Q: The target is the molybdopterin synthase sulfur carrier subunit from a Chloroflexota bacterium: MSVSIYIPSPFRTITGSKDYISAVGNTVEDILDSIEEQYPGFSHLVFDEQHKLPGHINIYLNNQEIHEIEGLQTKVRSGDQLAIIPALAGGTM

The starting design is an antibody Fv: VH: EVKLQQSGAELARPGTSVKLSCKASGYTFTYDVNQWIKQRPGQGLEWIGAVDIRNGETRFSQKFKGKATLTADKSSSTAYMQLSSLSSEDSAVYFCARELFNLKGKKFELGYYWGQGTSVTVSA VL: DIVMTQSQKFMSTSIGDRVSITCKASQNIYFFLAWYQQKPGQSPKLLIYSASTRYTGVPDRFIGSESGTDFTLTISNMQSEDLADYFCQQYYSSPVAFGAGTKLELK

How does it sit?

A: It has no reliably predicted placement. All structures and binding changes here are computed by a model, not measured. Numbering is sequential along each chain; binder residues carry VH or VL, and unlabelled residues are the target's.

Q: The first step makes VH R54Y, VH F108W and VL F32W, with no dependable contacts to go on. Is that a gain or a loss?

A: Seemingly neither: predicted binding is about the same. The placement stays uncertain, and the start remains the current lead.

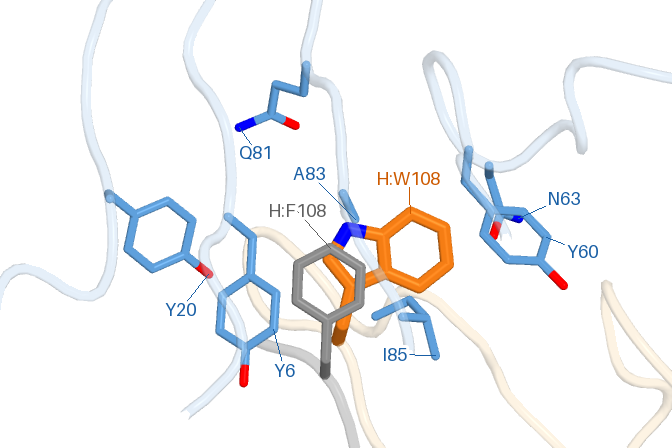
VH F108W near target Y6, Y60 and I85, with the old side chain gray, the new one orange and target residues blue. Throughout, dashed lines are the polar contacts of just the one model drawn; only those that persist from model to model count as bonds in the text.

Q: From that same unsettled start, how do VH K104P, VL Y30R and VL F31Y change affinity?

A: They are predicted to raise it greatly, and all carry forward. VL R30 hydrogen-bonds to the H44 backbone, while VL Y31 bonds to the L45 backbone and rests against F11 and L45. VH P104 makes no lasting contact but may stiffen its loop. The credit cannot be divided.

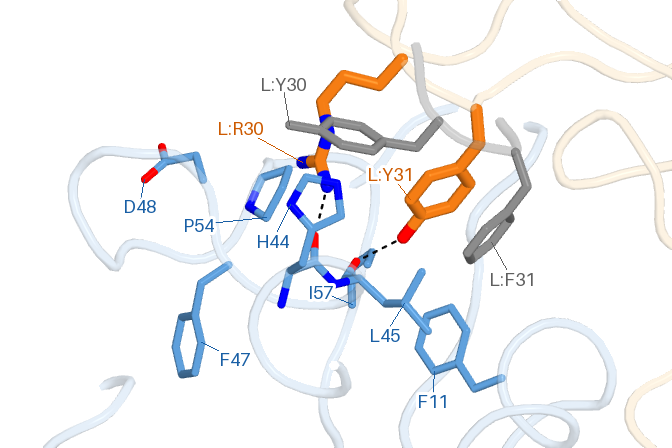
VL F31Y and VL Y30R near target F11, H44 and L45.

Q: VH Y31 lies against Y60, and VL V96 grazes G90. Is binding impaired by VH Y31F with VL V96A?

A: No, the prediction is enhanced binding, and both are kept. VH F31 meets N58 and A87, and VL A96 brushes T92. Elsewhere, VH R54 gains a salt bridge to E65, and hydrogen bonds form to M93 and N63, though some packing on A89 goes. The smaller side chains may let the interface resettle.

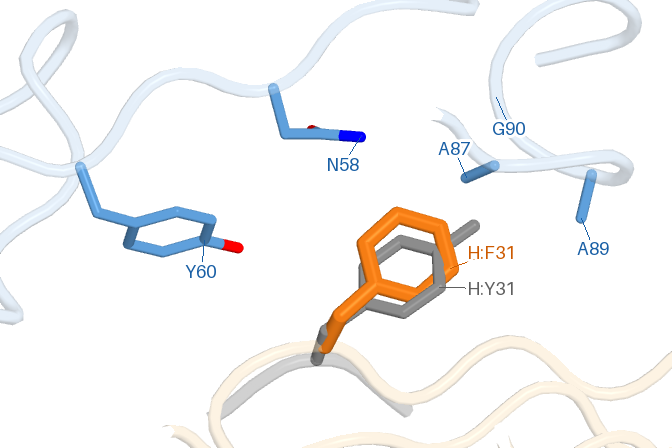
VH Y31F near target N58, Y60 and A87, with the old binder laid onto the new pose.

Q: The VH K106 backbone bonds to Y20, VL Y31 holds F11 and L45, and VL S94 touches T92. Summarise the consequence of VH K106L, VL Y31L and VL S94H.

A: Greatly reduced predicted binding, with no trustworthy placement left. Leucine lacks the ring and hydroxyl of VL Y31, a plausible cause, though either other substitution could contribute.

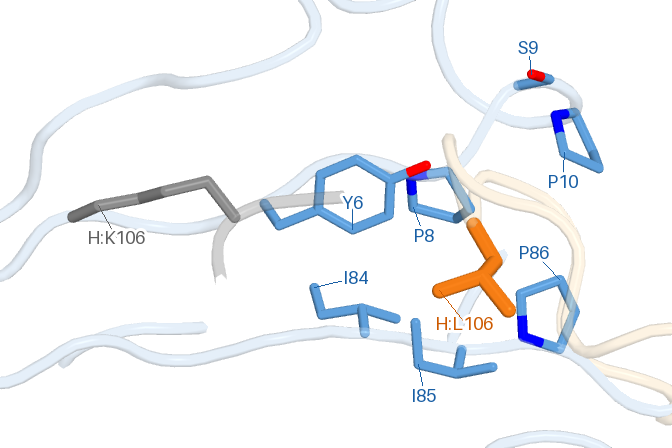
VH K106L near target Y6, S9 and P10, with the variant laid onto the earlier design's pose.

Q: VH G111 has no stable contact, and VH Y112 leans on L88. Gain, loss or no change from VH G111E with VH Y112L?

A: A predicted gain, giving a new lead. Neither new residue steadily touches the target, but VH E109 now hydrogen-bonds to Y6 and S9 and forms a salt bridge with R12, while bonds to N63 and Y20 disappear. The benefit is probably indirect, through a reshaped CDR-H3 loop.

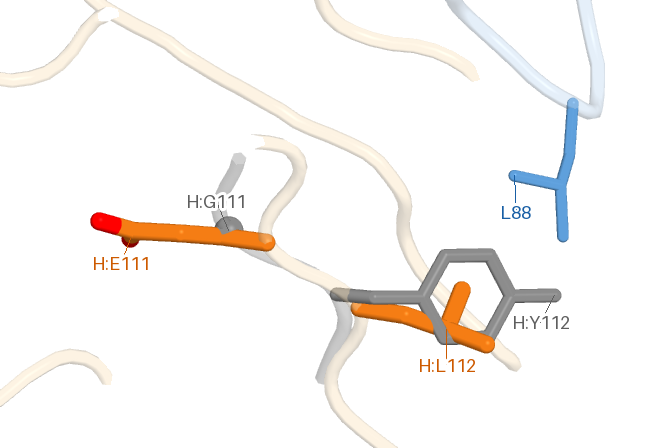
VH Y112L and VH G111E near target L88.

Q: VH T30 touches Y60, while VH E99 lies along A87 and L88 and bonds to the L88 and A89 backbone. In your view, is VH T30D with VH E99A a gain or a loss?

A: Seemingly a large loss, and the model can no longer place the binder reliably. Alanine cannot accept the hydrogen bonds that likely pin the target's tail, and aspartate's charge may sit poorly beside Y60.

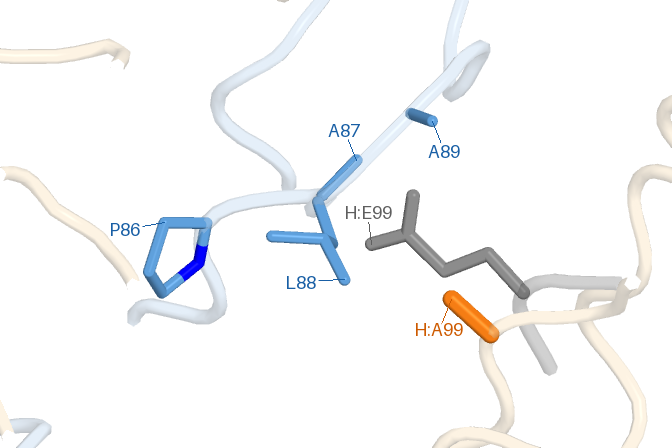
VH E99A near target A87, L88 and A89.

Q: VH T58 skims M93. VL Y91 presses on H56 and L88, its backbone bonding to H56. How do VH T58S and VL Y91L change affinity?

A: The model expects them to lower it. VH S58 still skims M93, and VL L91 keeps the bond and L88 but stops packing against H56. That histidine may prefer tyrosine as a neighbour.

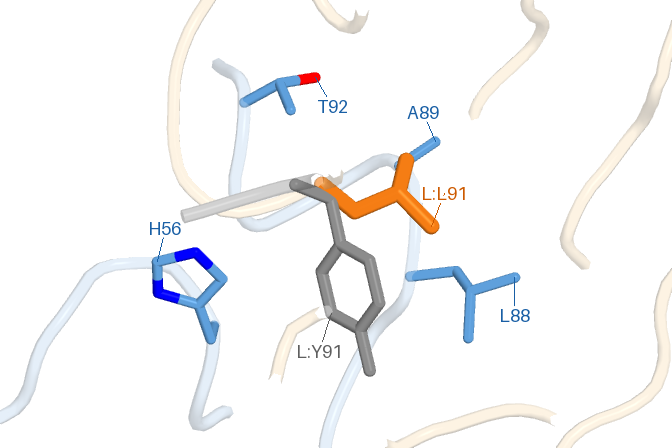
VL Y91L near target H56 and L88.

Q: VH L110 contacts L88, and VL R30 bonds to the H44 and F47 backbone. Is binding impaired by VH L110F with VL R30Y?

A: Yes, severely, in the prediction. VH F110 retains L88, but VL Y30 only grazes H44 and E49, and VH E109 lets go of Y6, S9 and R12. Losing both polar anchors probably outweighs the contacts gained elsewhere.

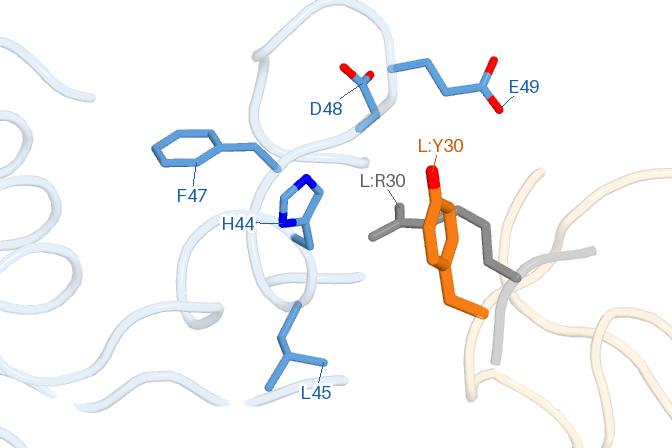
VL R30Y near target H44, F47 and E49.

Q: VH L103 rests on Y60 and N63, VL S50 on P10, and VL Y91 on H56 and L88. Summarise the effect of VH L103R, VL S50L and VL Y91F.

A: Much weaker computed binding. VL L50 adds P86 and VL F91 trades H56 packing for A89, but VH R103 finds no steady partner and VH E109 loses Y6 and S9. Arginine may be ill suited to leucine's place against Y60, though this step does not isolate it.

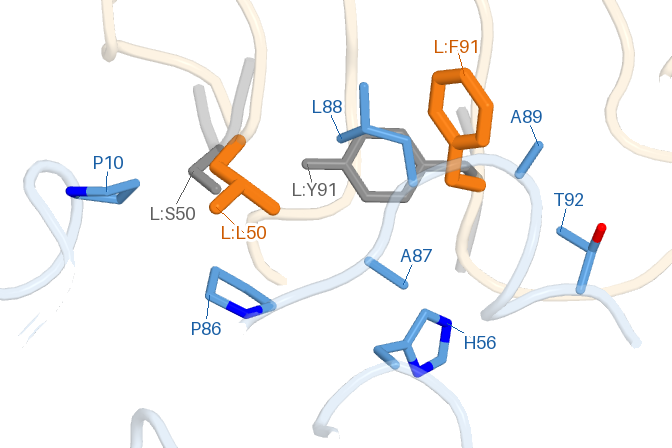
VL Y91F and VL S50L near target P10, H56, P86 and L88.

Q: VH E109 engages Y6, S9 and R12, and VL R30 holds H44 and F47. Gain, loss or no change from VH E109V with VL R30K?

A: A large predicted loss. VH V109 disengages, and VL K30 bonds only to H44. Valine cannot form a salt bridge, and lysine keeps arginine's charge without its broad hydrogen-bonding head, so both may hurt.

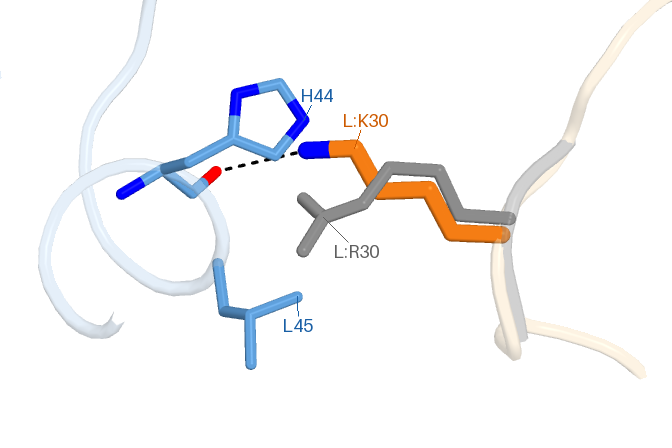
VL R30K near target H44 and L45, with the old binder laid onto the new pose.

Q: VL T53 sits against S9 and P10, and VL A96 against T92. Would you call VL T53Q with VL A96D a gain or a loss?

A: A loss, by the prediction. VL Q53 keeps both partners, but VL D96 merely brushes L88, and other contacts with T92 and M93 fall away. A charge here may dislodge the target's tail.

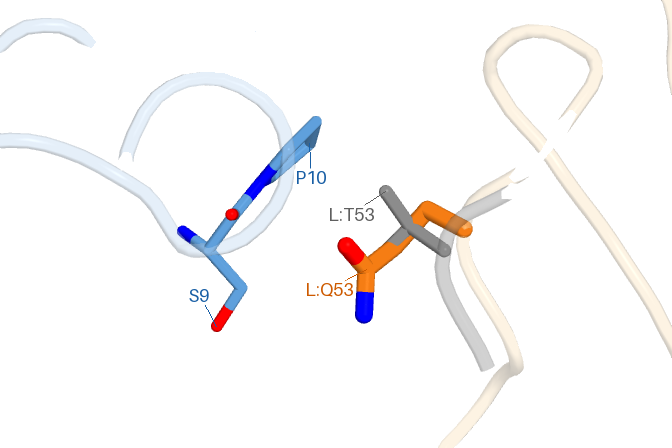
VL T53Q near target S9 and P10.

Q: VH F108 nestles among Y6, A83 and I85, while VL S93 lightly meets G91 and T92. How do VH F108Y and VL S93R change affinity?

A: They leave predicted affinity about unchanged, so the current lead stands. Both keep the same contacts. The ring likely does the work at VH 108, while VL 93 seems peripheral.

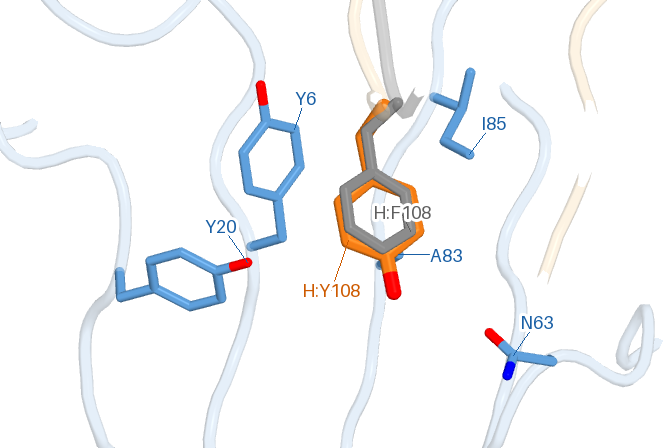
VH F108Y near target Y6, A83 and I85.

Q: VL R30 bonds to H44 and F47, and VL L33 has no persistent target contact. Is binding impaired by VL R30Y with VL L33V?

A: Yes, modelled binding is impaired. VL Y30 shifts to touch and hydrogen-bond E49, apparently a poor exchange for arginine's backbone bonds. VL V33 stays off the interface but could act indirectly.

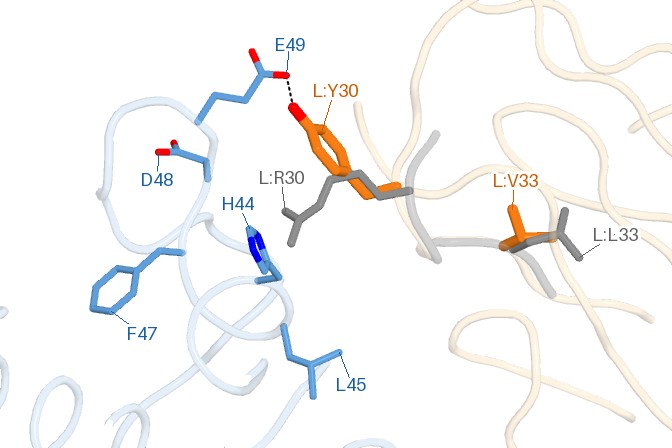
VL R30Y and VL L33V near target H44, F47 and E49.

Q: VH D52 just reaches M93, and VL S93 skims G91 and T92. Summarise the consequence of VH D52F with VL S93Q.

A: Sharply reduced predicted binding. VH F52 grazes A89 and G90, and VL Q93 grazes T92, while VH V33 and VH R59 lose packing and a hydrogen bond, respectively, with M93. Since VL 93 appears to tolerate arginine, crowding of the tail by the new ring is the likelier cause.

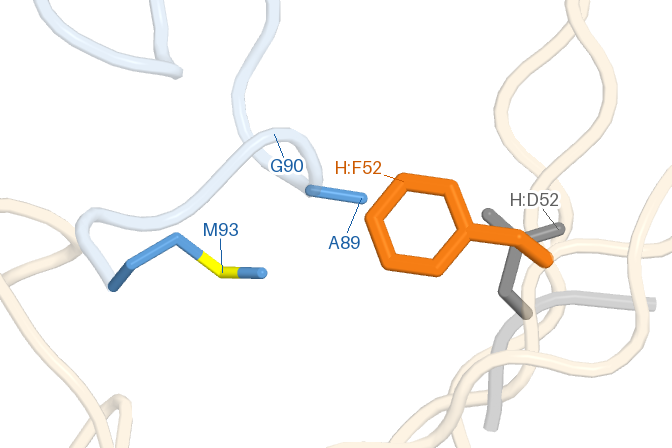
VH D52F near target A89, G90 and M93.

Q: VH F101 spans Y60 and I85, and VL F32 lies against H56. Gain, loss or no change from VH F101M with VL F32M?

A: A large computed loss. VH M101 keeps only I85. VL M32 touches P54 and H56, but the backbones of VL Y91 and VL Y92 stop bonding to H56. Flexible methionine probably braces these sites less well than a ring.

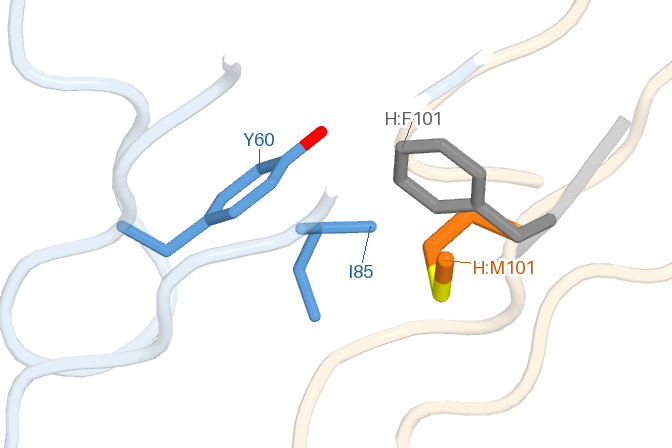
VH F101M near target Y60 and I85.

Q: VL R30 holds H44 and F47, while VL F32 and VL Y91 both contact H56. Are VL R30Y, VL F32M and VL Y91F together a gain or a loss?

A: Seemingly a large loss in predicted binding. VL Y30 bonds to E49, and VL F91 rests on L88 and A89. VL M32 still touches H56, but both backbone bonds to that histidine vanish again, suggesting that the VL F32 ring helps position it.

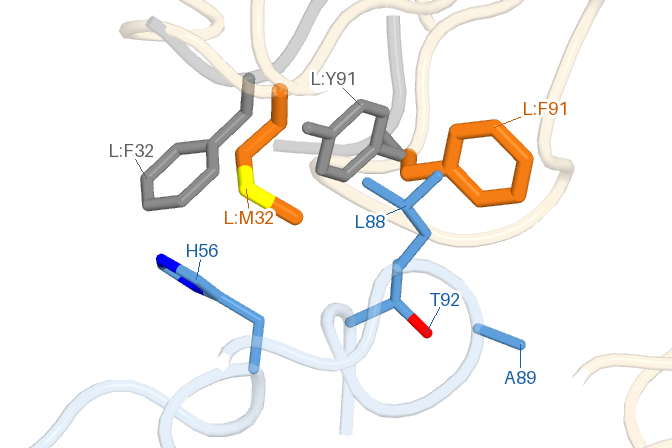
VL Y91F and VL F32M near target H56, L88 and A89.

Q: Which design comes out best overall?

A: The lead from step five, carrying VH Y31F, VH K104P, VH G111E, VH Y112L, VL Y30R, VL F31Y and VL V96A. It is predicted to bind far better than the start, with a confidently modelled interface: VH: EVKLQQSGAELARPGTSVKLSCKASGYTFTFDVNQWIKQRPGQGLEWIGAVDIRNGETRFSQKFKGKATLTADKSSSTAYMQLSSLSSEDSAVYFCARELFNLPGKKFELELYWGQGTSVTVSA VL: DIVMTQSQKFMSTSIGDRVSITCKASQNIRYFLAWYQQKPGQSPKLLIYSASTRYTGVPDRFIGSESGTDFTLTISNMQSEDLADYFCQQYYSSPAAFGAGTKLELK

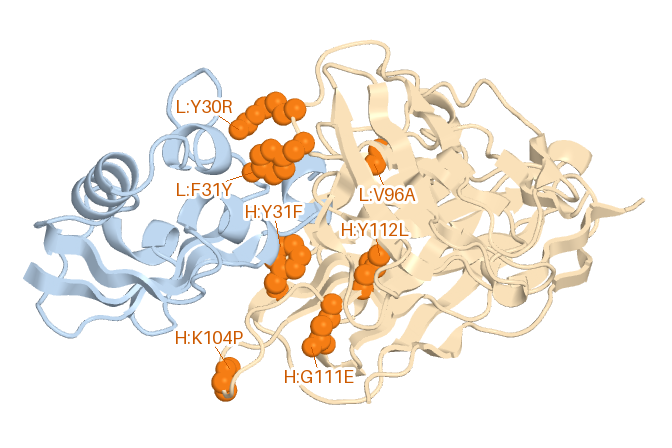
The final complex, with the target pale blue, the binder pale orange and side chains that differ from the start as orange spheres.

Q: What does this target want from a binder?

A: The predictions favor polar anchors: glutamate at VH 99 for the L88 and A89 backbone, glutamate at VH 109 for Y6, S9 and R12, and arginine at VL 30 with tyrosine at VL 31 for the backbone around L45. Around these they favor rings at VH 101 and VH 108 over I85, leucine at VH 103 against Y60, and VL F32 and VL Y91 beside H56. VH E111 and VH L112 together seem to help indirectly.

They disfavor removing those anchors, swapping contact rings for methionine or leucine, and placing bulk at VH 52 or negative charge at VL 96 beside the target's tail. Because every step combines substitutions, each single-position preference remains an inference.